Student: The target is small, acid-soluble spore protein H, from Bacillales: MMNIQRAQEIAASPVLADVLCNGVPIYIQHVDESKGTARIYSLDEPENEQEVALADLIEQESRQIILPVNNYGTTDTI

The starting binder is a nanobody, numbered sequentially along its chain: QVQLQESGGGLVMTGGSLRLSCAVSGRTSKIFAVAWFRQAPGKEREFVSGMKWGNGYTYSADSVKDRFTISRDKTKNTVYLQMNSLKPEDTAVYYCAAMEHGYNVNVYNIEDYDYWGQGTQVTVSS

The two are predicted to dock like this:
């Protein structure tokens, strides 16, 4: 569940955040603070904007390639 | 894919103004951001000003943020750079660039831009 402050930060950010709506990756186009909603579009259908409640948005953590740190070796690269 | 064509460069006196245009064509539905970069002789290409395609939020380098304004004509898929109070150090080739949506892409990061125009020369004389 996304709060309004975080949604506004994502909309204004120069970095594209990884956000899902009902399991679908989306981009936040605009946040309506008074309604607690956002206008969004899916990355698969960018022409199809819709309005959803902020409660329906889930931000995923930044994904990185994480190398194992156990006995398989420690790498400083990749 | 996406094609970018800059125009509007030229010679202008210190203190003058120019407006650059970037015509964006092709598959624009995948674009996350469009930005202007510039490269002066002997220097690296640097970010000038950029805009998120979907919501119009803009970002500018500190050196130009009070003088340059990026904007978009939604009806023509054209991005503009209004350059005011020009100085000799603004002399450069100005490039329009576009990036597609992607994991964790950043409007400021030159390496995230997928498509580039040919550039337009801006020369500011004293």
């Amino acid at each position: 569940m996304m709060n309004i402050q975080r949604a506004q930060e994502i909309a204004a950010s120069p970095v594209l955040a990884d956000v899902l709506c009902n399991g679908v990756p989306i981009y936040i186009q605009h946040v309506d603070e008074s309604k607690g909603t956002a206008r969004i579009y899916s990355l698969d259908e960018p022409e199809n904007e819709q309005e959803v409640a902020l409660a329906d948005l889930i931000e995923q953590e930044s994904r990185q390639i994480i190398l194992p740190v156990n006995n398989y070796g420690t790498t400083d690269t990749i | 894919q996406v094609q970018l064509q800059e125009s509007g460069g030229g010679l202008v006196m210190t203190g003058g103004s120019l407006r650059l245009s970037c015509a964006v064509s092709g598959r624009t539905s995948k674009i996350f951001a469009v930005a202007w970069f510039r490269q002066a002789p002997g220097k690296e290409r640097e970010f000038v000003s950029g805009m998120k395609w979907g919501n119009g939020y803009t970002y500018s380098a500190d050196s130009v943020k009070d003088r340059f304004t990026i904007s978009r004509d939604k009806t023509k898929n054209t991005v503009y750079l209004q350059m005011n109070s020009l100085k000799p150090e603004d002399t450069a080739v100005y490039y329009c660039a576009a990036m597609e949506h992607g994991y964790n892409v950043n409007v400021y990061n030159i390496e995230d831009y997928d498509y580039w125009g040919q550039g337009t020369q801006v020369t500011v004389s004293s």

Tutor: Every structure and binding outcome here comes from computation rather than measurement.

Student: The first variant combines Gly54Leu in CDR2 with Tyr103His and Val107Ala in CDR3. Gly54's backbone hydrogen-bonds to target Gln29, Tyr103 rests on target Ser62, and Val107 touches target Pro14, with a hydrogen bond between their backbones. Does predicted binding go up, down or stay flat?

Tutor: Down. The variant has no reliable modelled placement, and the loss cannot be assigned to any one mutation.

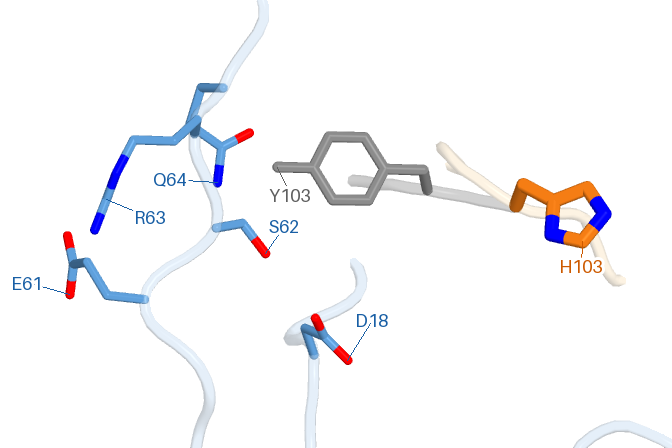
Tyr103His near target Asp18, Ser62 and Arg63, with the old side chain gray, the new one orange and target residues blue. These views use one predicted model apiece and draw its polar contacts as dashes; a bond that most other predictions lack is treated as absent in the text.

Student: Take Tyr59Pro in CDR2 with Tyr103Met and Asn104Ile in CDR3. Tyr59 covers target Ala12, Ser13 and Pro14, hydrogen-bonding to the backbone of the first two. Tyr103 meets target Ser62, while Asn104 only grazes the target. Does this help or hurt?

Tutor: It hurts predicted binding badly, leaving the binder's position uncertain. Proline lacks tyrosine's hydroxyl and may distort the backbone, though the other mutations could contribute.

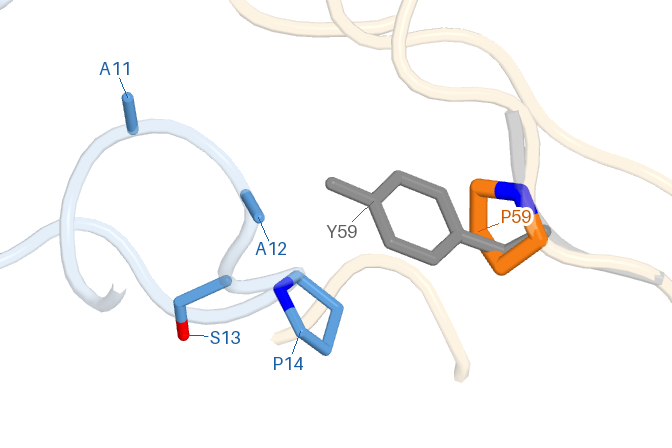
Tyr59Pro, laid onto the parent's pose, beside target Ala12, Ser13 and Pro14.

Student: What about Lys30Phe in CDR1 with Asn104Gly? Lys30 brushes target Leu43, and Asn104 brushes target Val15, Leu16 and Ser62. Would this be preferred over the parent sequence?

Tutor: No, neither is predicted to bind better. Phe30 reaches target Pro46, and binder Ser29 and Tyr103 pick up target Glu47 and Asp18, respectively. But binder Lys52 loses its bond to target Ile10, so gains and losses may cancel.

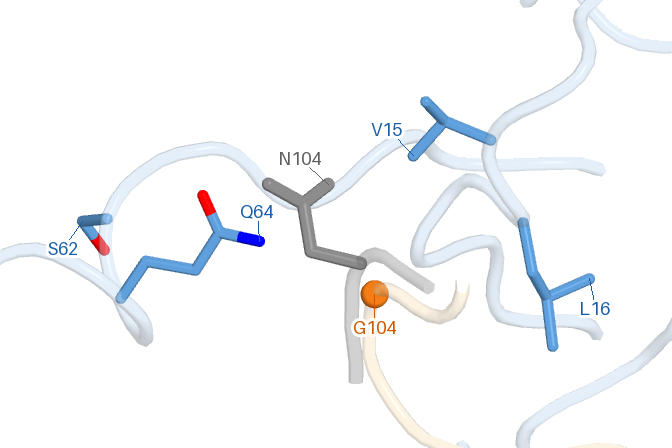
Asn104Gly near target Val15, Leu16 and Ser62.

Student: Lys52, in CDR2, hydrogen-bonds to the backbone of target Ile10, Ala11 and Ser13 and leans on target Tyr27. Which way does Lys52Leu move binding?

Tutor: Far down in the prediction, with no trustworthy docking. Lysine's amino group can donate hydrogen bonds to backbone carbonyls, while leucine's side chain cannot. This particular parent sequence probably relies on those bonds.

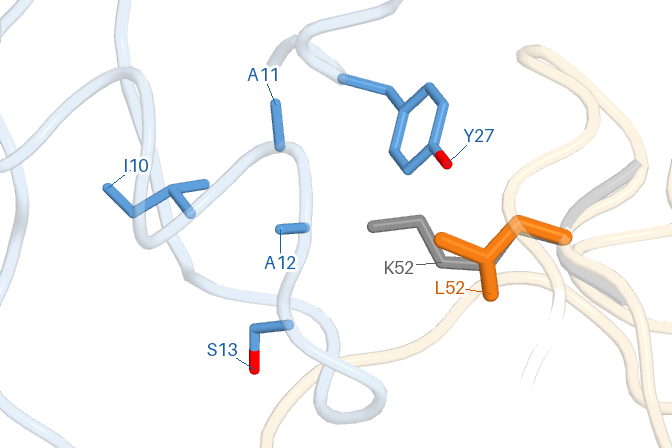
Lys52Leu, laid onto the parent's pose, facing target Ile10, Ala11, Ser13 and Tyr27.

Student: Val105, in CDR3, lies against target Leu16, and their backbones are hydrogen-bonded. Does Val105Ile help or hurt?

Tutor: It hurts modelled binding, and no clear arrangement emerges. Isoleucine could make the same backbone bond, so the contacts don't explain this. Perhaps its extra carbon fits poorly.

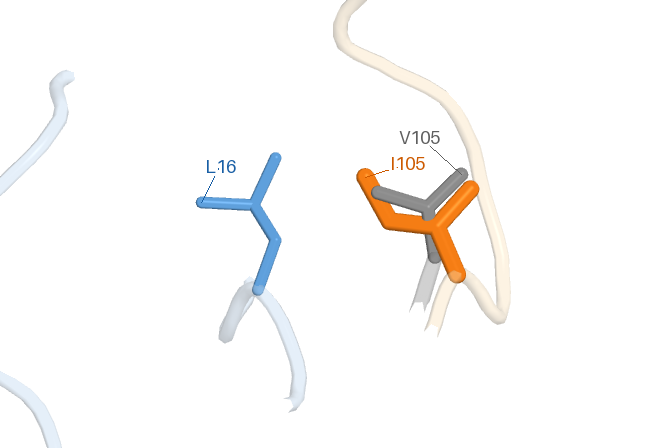
Val105Ile, laid onto the parent's pose, next to target Leu16.

Student: Consider Gly54Leu, Tyr59Leu and Tyr103Asp. The original residues engage target Gln29, the Ala12 to Pro14 stretch and Ser62, respectively. Is this variant preferred?

Tutor: No, the parent sequence is predicted to bind far better, and the variant cannot be placed with confidence. Losing Tyr59's hydroxyl and crowding the space at Gly54 are both plausible causes, but neither is isolated.

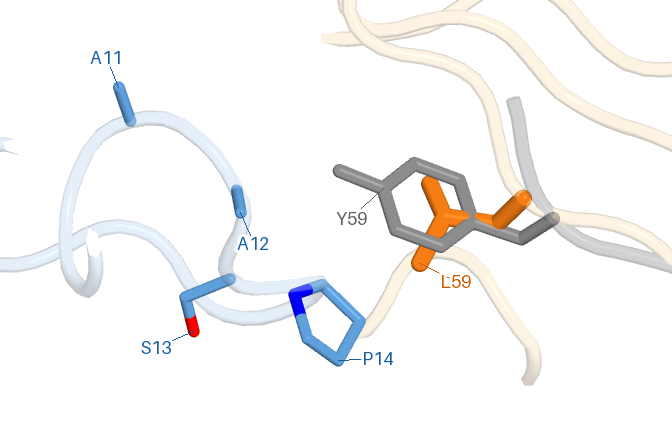
Tyr59Leu beside target Ala12, Ser13 and Pro14.

Student: Now Phe32Tyr in CDR1, Tyr59Lys and Asn104Pro. Phe32 sits against target Leu16 and Tyr27, Tyr59 holds target Ala12 to Pro14, and Asn104 makes only glancing contact. Up, down or flat?

Tutor: Sharply down, by prediction, again without a dependable structure. Tyr59's ring is gone, but a new hydroxyl at 32 or a rigid proline in CDR3 could also be responsible.

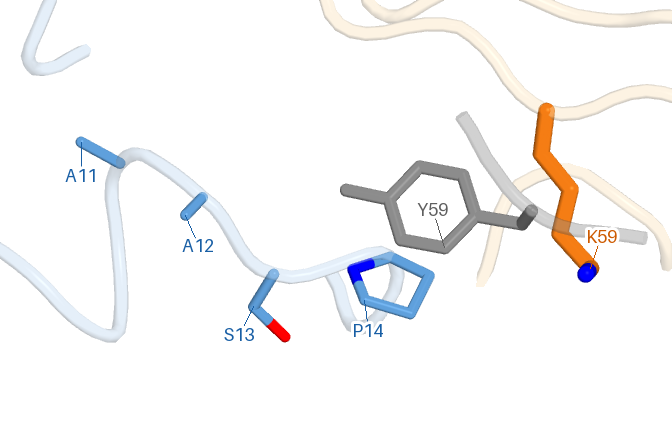
Tyr59Lys near target Ala12, Ser13 and Pro14.

Student: His101Leu, Tyr103Val and Asn106Asp all fall in CDR3. His101 contacts target Leu16, Tyr41 and Leu43 and hydrogen-bonds to that tyrosine. Tyr103 touches target Ser62, and Asn106 touches target Val15. Help or harm?

Tutor: They help predicted binding, and this variant becomes the parent sequence. Leu101 gives up the hydrogen bond and nestles among target Leu16, Leu43 and Pro46. Val103 meets target Asp18, and Asp106 stays on target Val15. Binder Asn104 gains a backbone bond with target Leu16 and Ser29 reaches target Glu47, although Lys52 lets go of target Ile10. Leucine plausibly suits that nonpolar patch, but the three mutations share the credit.

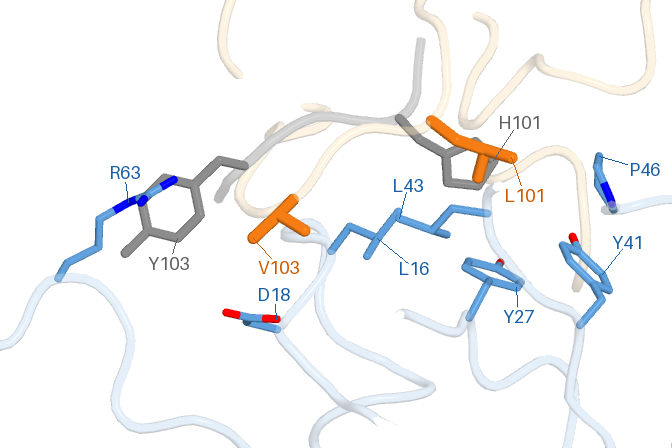
His101Leu and Tyr103Val among target Leu16, Asp18, Tyr41, Leu43 and Pro46.

Student: Tyr57, in CDR2, lies over target Ala11 and Ala12. Would Tyr57Thr be favored over the new parent sequence?

Tutor: No, they are expected to bind about equally, so the parent sequence stays. Threonine hardly reaches the alanines, while binder Leu101 adds contact with target Tyr41. The ring at 57 seems to contribute little here.

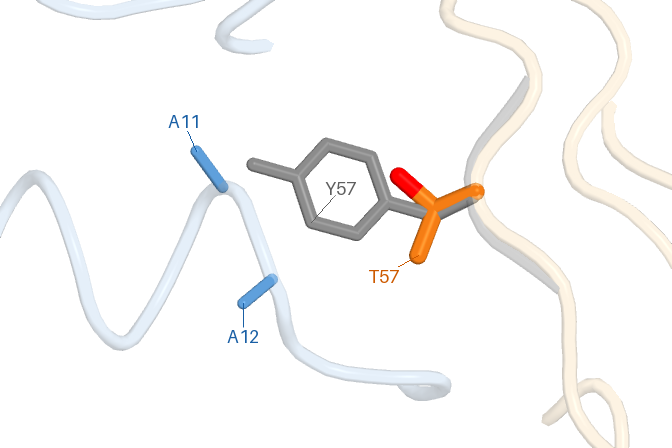
Tyr57Thr by target Ala11 and Ala12, with the old binder laid onto the new pose.

Student: In this parent sequence, Lys30 hydrogen-bonds to the backbone of target Leu43 and touches target Pro46. Where does Lys30Phe alone take binding?

Tutor: Up, as computed, and it is carried forward. Phe30 settles against target Asp44 and Pro46. Binder Leu101 gains target Tyr41, while Asn55 eases away from target Gln29. Aromatic rings sit well against proline, which probably outweighs the lost hydrogen bond. The earlier tie involved a different parent and an accompanying mutation.

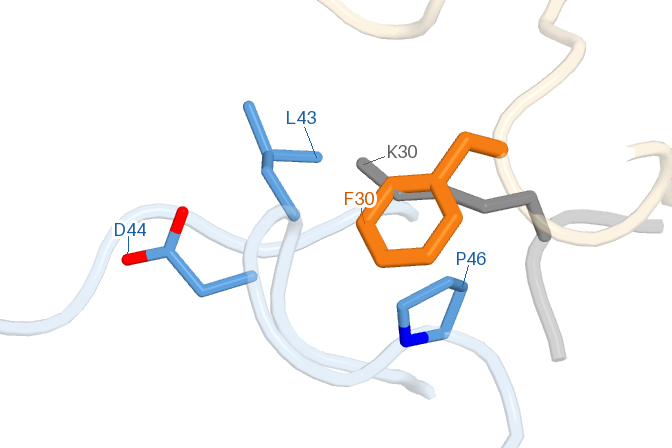
Lys30Phe against target Leu43, Asp44 and Pro46.

Student: Asn104 now shares a backbone hydrogen bond with target Leu16. Does Asn104Gly help or hurt?

Tutor: Neither, in the prediction, and it is not kept. Glycine preserves the bond, and binder Asn55 regains its contact with target Gln29. The main chain appears to do the work at 104.

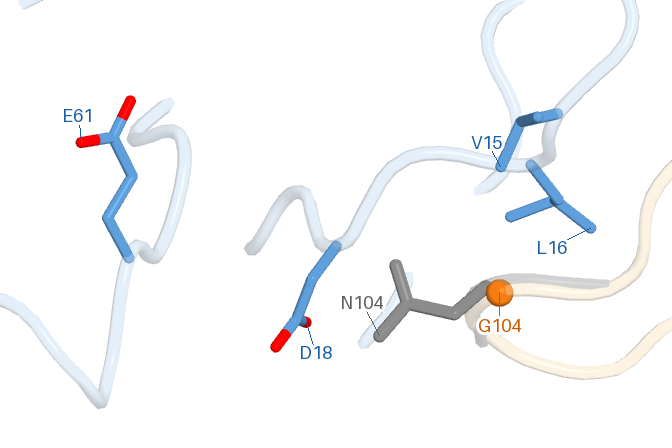
Asn104Gly alongside target Val15, Leu16 and Asp18.

Student: Next come Gly102Ser, Tyr108Phe and Glu111Gly in CDR3. Gly102 skims target Leu16 and Leu43, Tyr108 rests on target Pro14, and Glu111 has no consistent contact. Does the variant beat the parent sequence?

Tutor: No, predicted binding is about level. Ser102 remains marginal, Phe108 still covers target Pro14, and Gly111 stays clear. The ring at 108 probably needs no hydroxyl for that job.

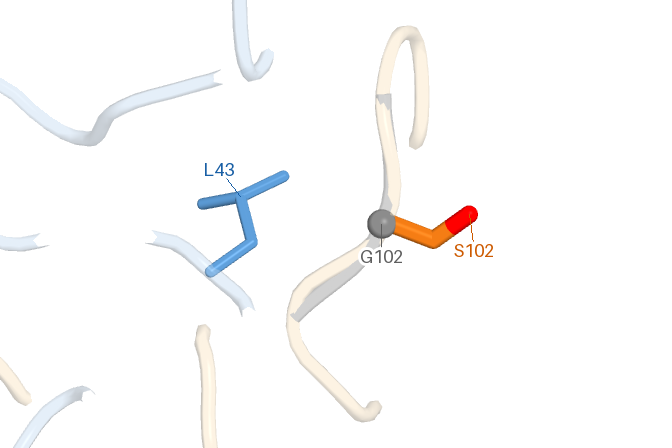
Gly102Ser near target Leu43.

Student: Phe30 lies against target Asp44 and Pro46. With Phe30Gly, is binding up, down or flat?

Tutor: Predicted binding falls steeply. Glycine scarcely reaches target Pro46, and binder Asn55 loses a hydrogen bond to target Tyr27, though Tyr59 gains contact with target Ala12. As a lone mutation, this supports a need for bulk at 30, although glycine may also loosen the loop.

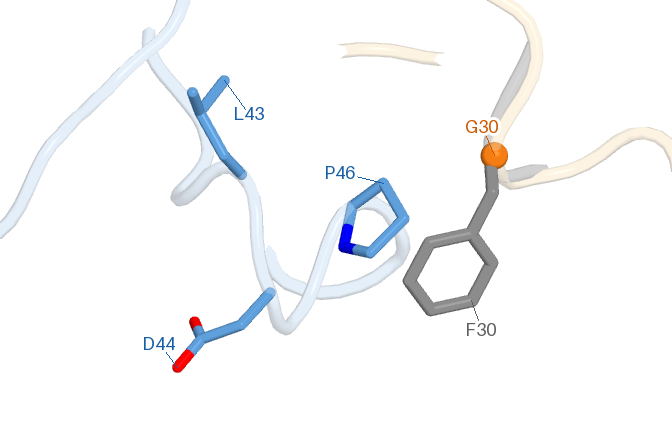
Phe30Gly opposite target Leu43, Asp44 and Pro46.

Student: Suppose Gly102Ser and Tyr108Phe come without the mutation at 111. Gly102 is again just within reach of target Leu16 and Leu43, with Tyr108 on target Pro14. Do they help or hurt?

Tutor: Neither, as modelled, and their contacts are unchanged. This suggests that Glu111Gly was not masking a benefit, and the parent sequence stands.

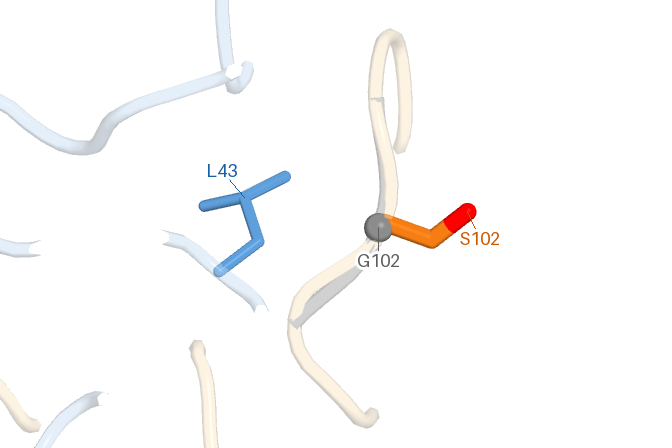
Gly102Ser beside target Leu43.

Student: Take Lys52Leu, Tyr57Val and, in CDR3, Glu100Arg. Lys52 bonds to the backbone of target Ala11 and Ser13, Tyr57 covers target Ala11 and Ala12, and Glu100 has no lasting contact. Is the variant preferred?

Tutor: No, the parent sequence is expected to bind far better, and the variant finds no convincing placement. Two side chains facing the same target segment change together, and a charge is reversed, so the cause is unresolved.

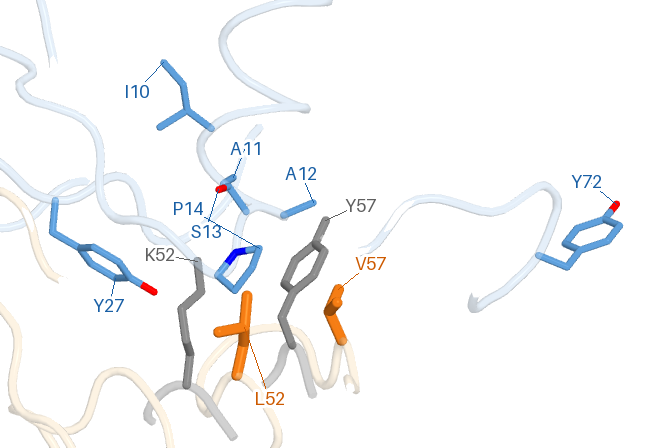
Lys52Leu and Tyr57Val near target Ile10 to Pro14 and Tyr27.

Student: What of Met99Ile with Gly102Arg, both in CDR3? Met99 makes no regular contact, and Gly102 only skims target Leu16 and Leu43. Which way does binding go?

Tutor: Up, in the prediction, making this the parent sequence. The contacts don't show why: Ile99 stays away from the target, Arg102 remains peripheral, and binder Leu101 even loses target Leu16. An effect on the loop's shape is possible, but speculative.

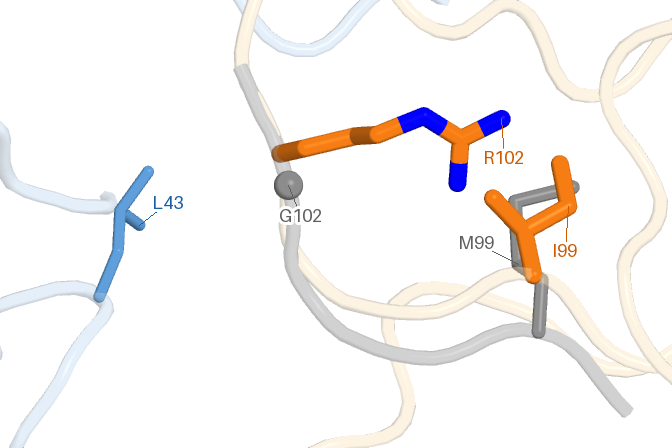
Gly102Arg and Met99Ile, with target Leu43.

Student: Lys52 still bonds to the backbone of target Ala11 and Ser13. Does Lys52Leu alone help or hurt this parent sequence?

Tutor: Neither, with predicted binding about the same, so lysine stays. Leu52 loses the bonds and only brushes target Ala11, Ser13 and Tyr27. Binder Phe32 gains target Pro14, while Tyr59 lies less closely on target Ser13. The same mutation was very costly in the starting design, so the mutations accumulated since may have reduced the reliance on lysine.

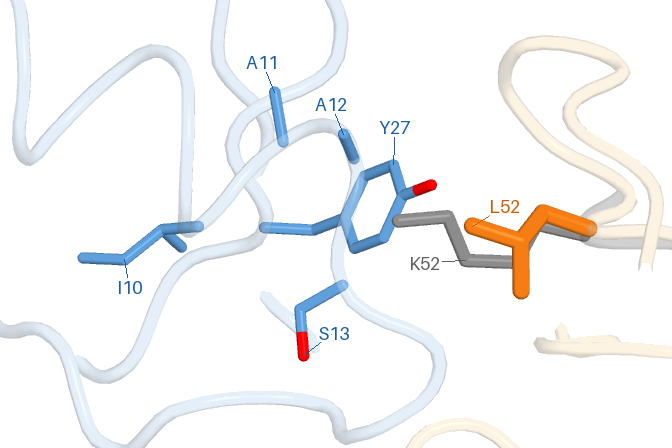
Lys52Leu facing target Ala11, Ser13 and Tyr27.

Student: Consider Phe30Val, Gly54Ser and Tyr59Ile. Phe30 covers target Asp44 and Pro46, and Gly54's backbone bonds to target Gln29. Tyr59 bonds to the backbone of target Ala12 and Ser13 and lies along Ser13 and Pro14. Would this variant be favored?

Tutor: No, the parent sequence is far ahead in predicted binding. Val30 hardly reaches target Pro46, and Ile59 keeps only target Pro14. Ser54 retains its backbone bond and adds hydrogen bonds to target Tyr27 and Tyr41. Binder Arg27 forms a salt bridge with target Glu47, and Phe32 and Leu101 gain target Pro14 and Leu16, respectively. These additions apparently cannot replace the lost aromatic side chains, though serine's own effect is unknown.

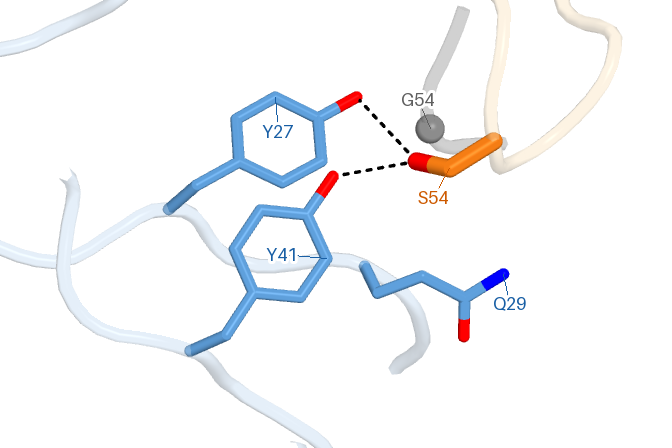
Gly54Ser among target Tyr27, Gln29 and Tyr41.

Student: And Tyr59His with Val103Leu? Tyr59 holds target Ala12 to Pro14 as before, and Val103 touches target Asp18. Up, down or flat?

Tutor: Down, by prediction. His59 keeps the backbone bond to target Ala12 and the contact with Pro14, but loses Ser13. Leu103 spreads across target Asp18, Pro25 and Leu43, and binder Lys52 meets target Tyr27. Histidine's shorter reach is a likely cause, though the larger leucine could also be unfavorable.

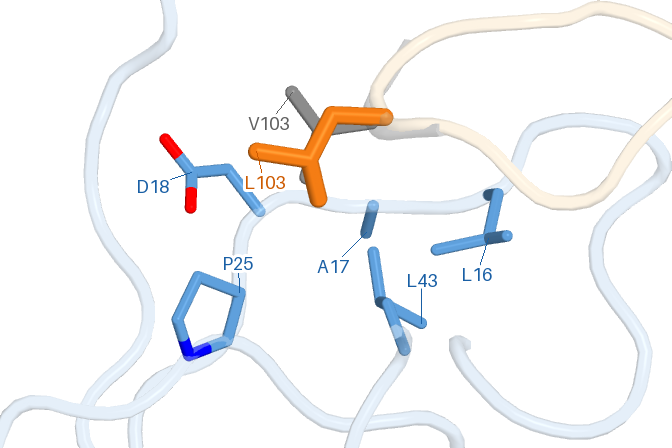
Val103Leu near target Asp18, Pro25 and Leu43.

Student: Which design is best overall?

Tutor: The one carrying Lys30Phe, Met99Ile, His101Leu, Gly102Arg, Tyr103Val and Asn106Asp. It is predicted to bind far better than the start, with a confidently modelled interface: QVQLQESGGGLVMTGGSLRLSCAVSGRTSFIFAVAWFRQAPGKEREFVSGMKWGNGYTYSADSVKDRFTISRDKTKNTVYLQMNSLKPEDTAVYYCAAIELRVNVDVYNIEDYDYWGQGTQVTVSS

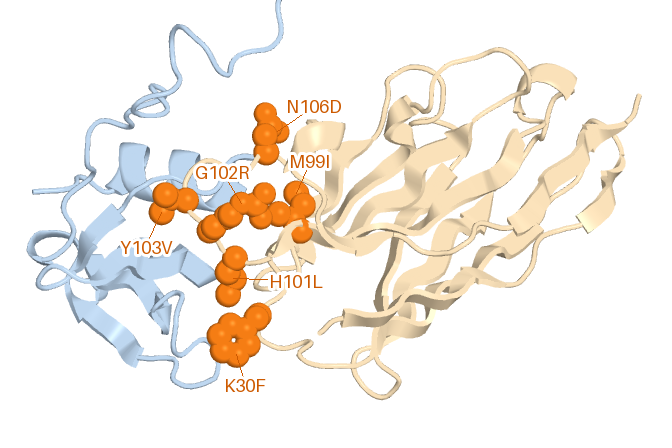
The whole final complex, with the target pale blue, the binder pale orange and side chains that differ from the start as orange spheres.

Student: What does this target want from a binder?

Tutor: The predictions favor nonpolar contact with its loops, together with hydrogen bonds to its exposed backbone. Target Asp44 and Pro46 suit a large ring at binder position 30, while Leu101 covers target Tyr41, Leu43 and Pro46, and Phe32 covers target Leu16 and Tyr27.

In CDR3, the backbones of binder residues 104, 105 and 107 pair with target Leu16 and Pro14. Glycine serves as well as asparagine at 104, but valine is favored over isoleucine at 105. Either tyrosine or phenylalanine at 108 can rest on target Pro14.

In CDR2, Lys52, Asn55 and Tyr59 bond to the target backbone from Ala11 to Ser13, and Gly54 bonds to target Gln29. Every variant replacing Tyr59 or Gly54 fares worse, though always with other mutations present. Lys52 matters greatly in the starting design and little in the final one, and position 57 tolerates threonine where it is tried.

The predictions argue against stripping the bulk from position 30, giving up Tyr59, or assuming that additional contacts mean a better binder.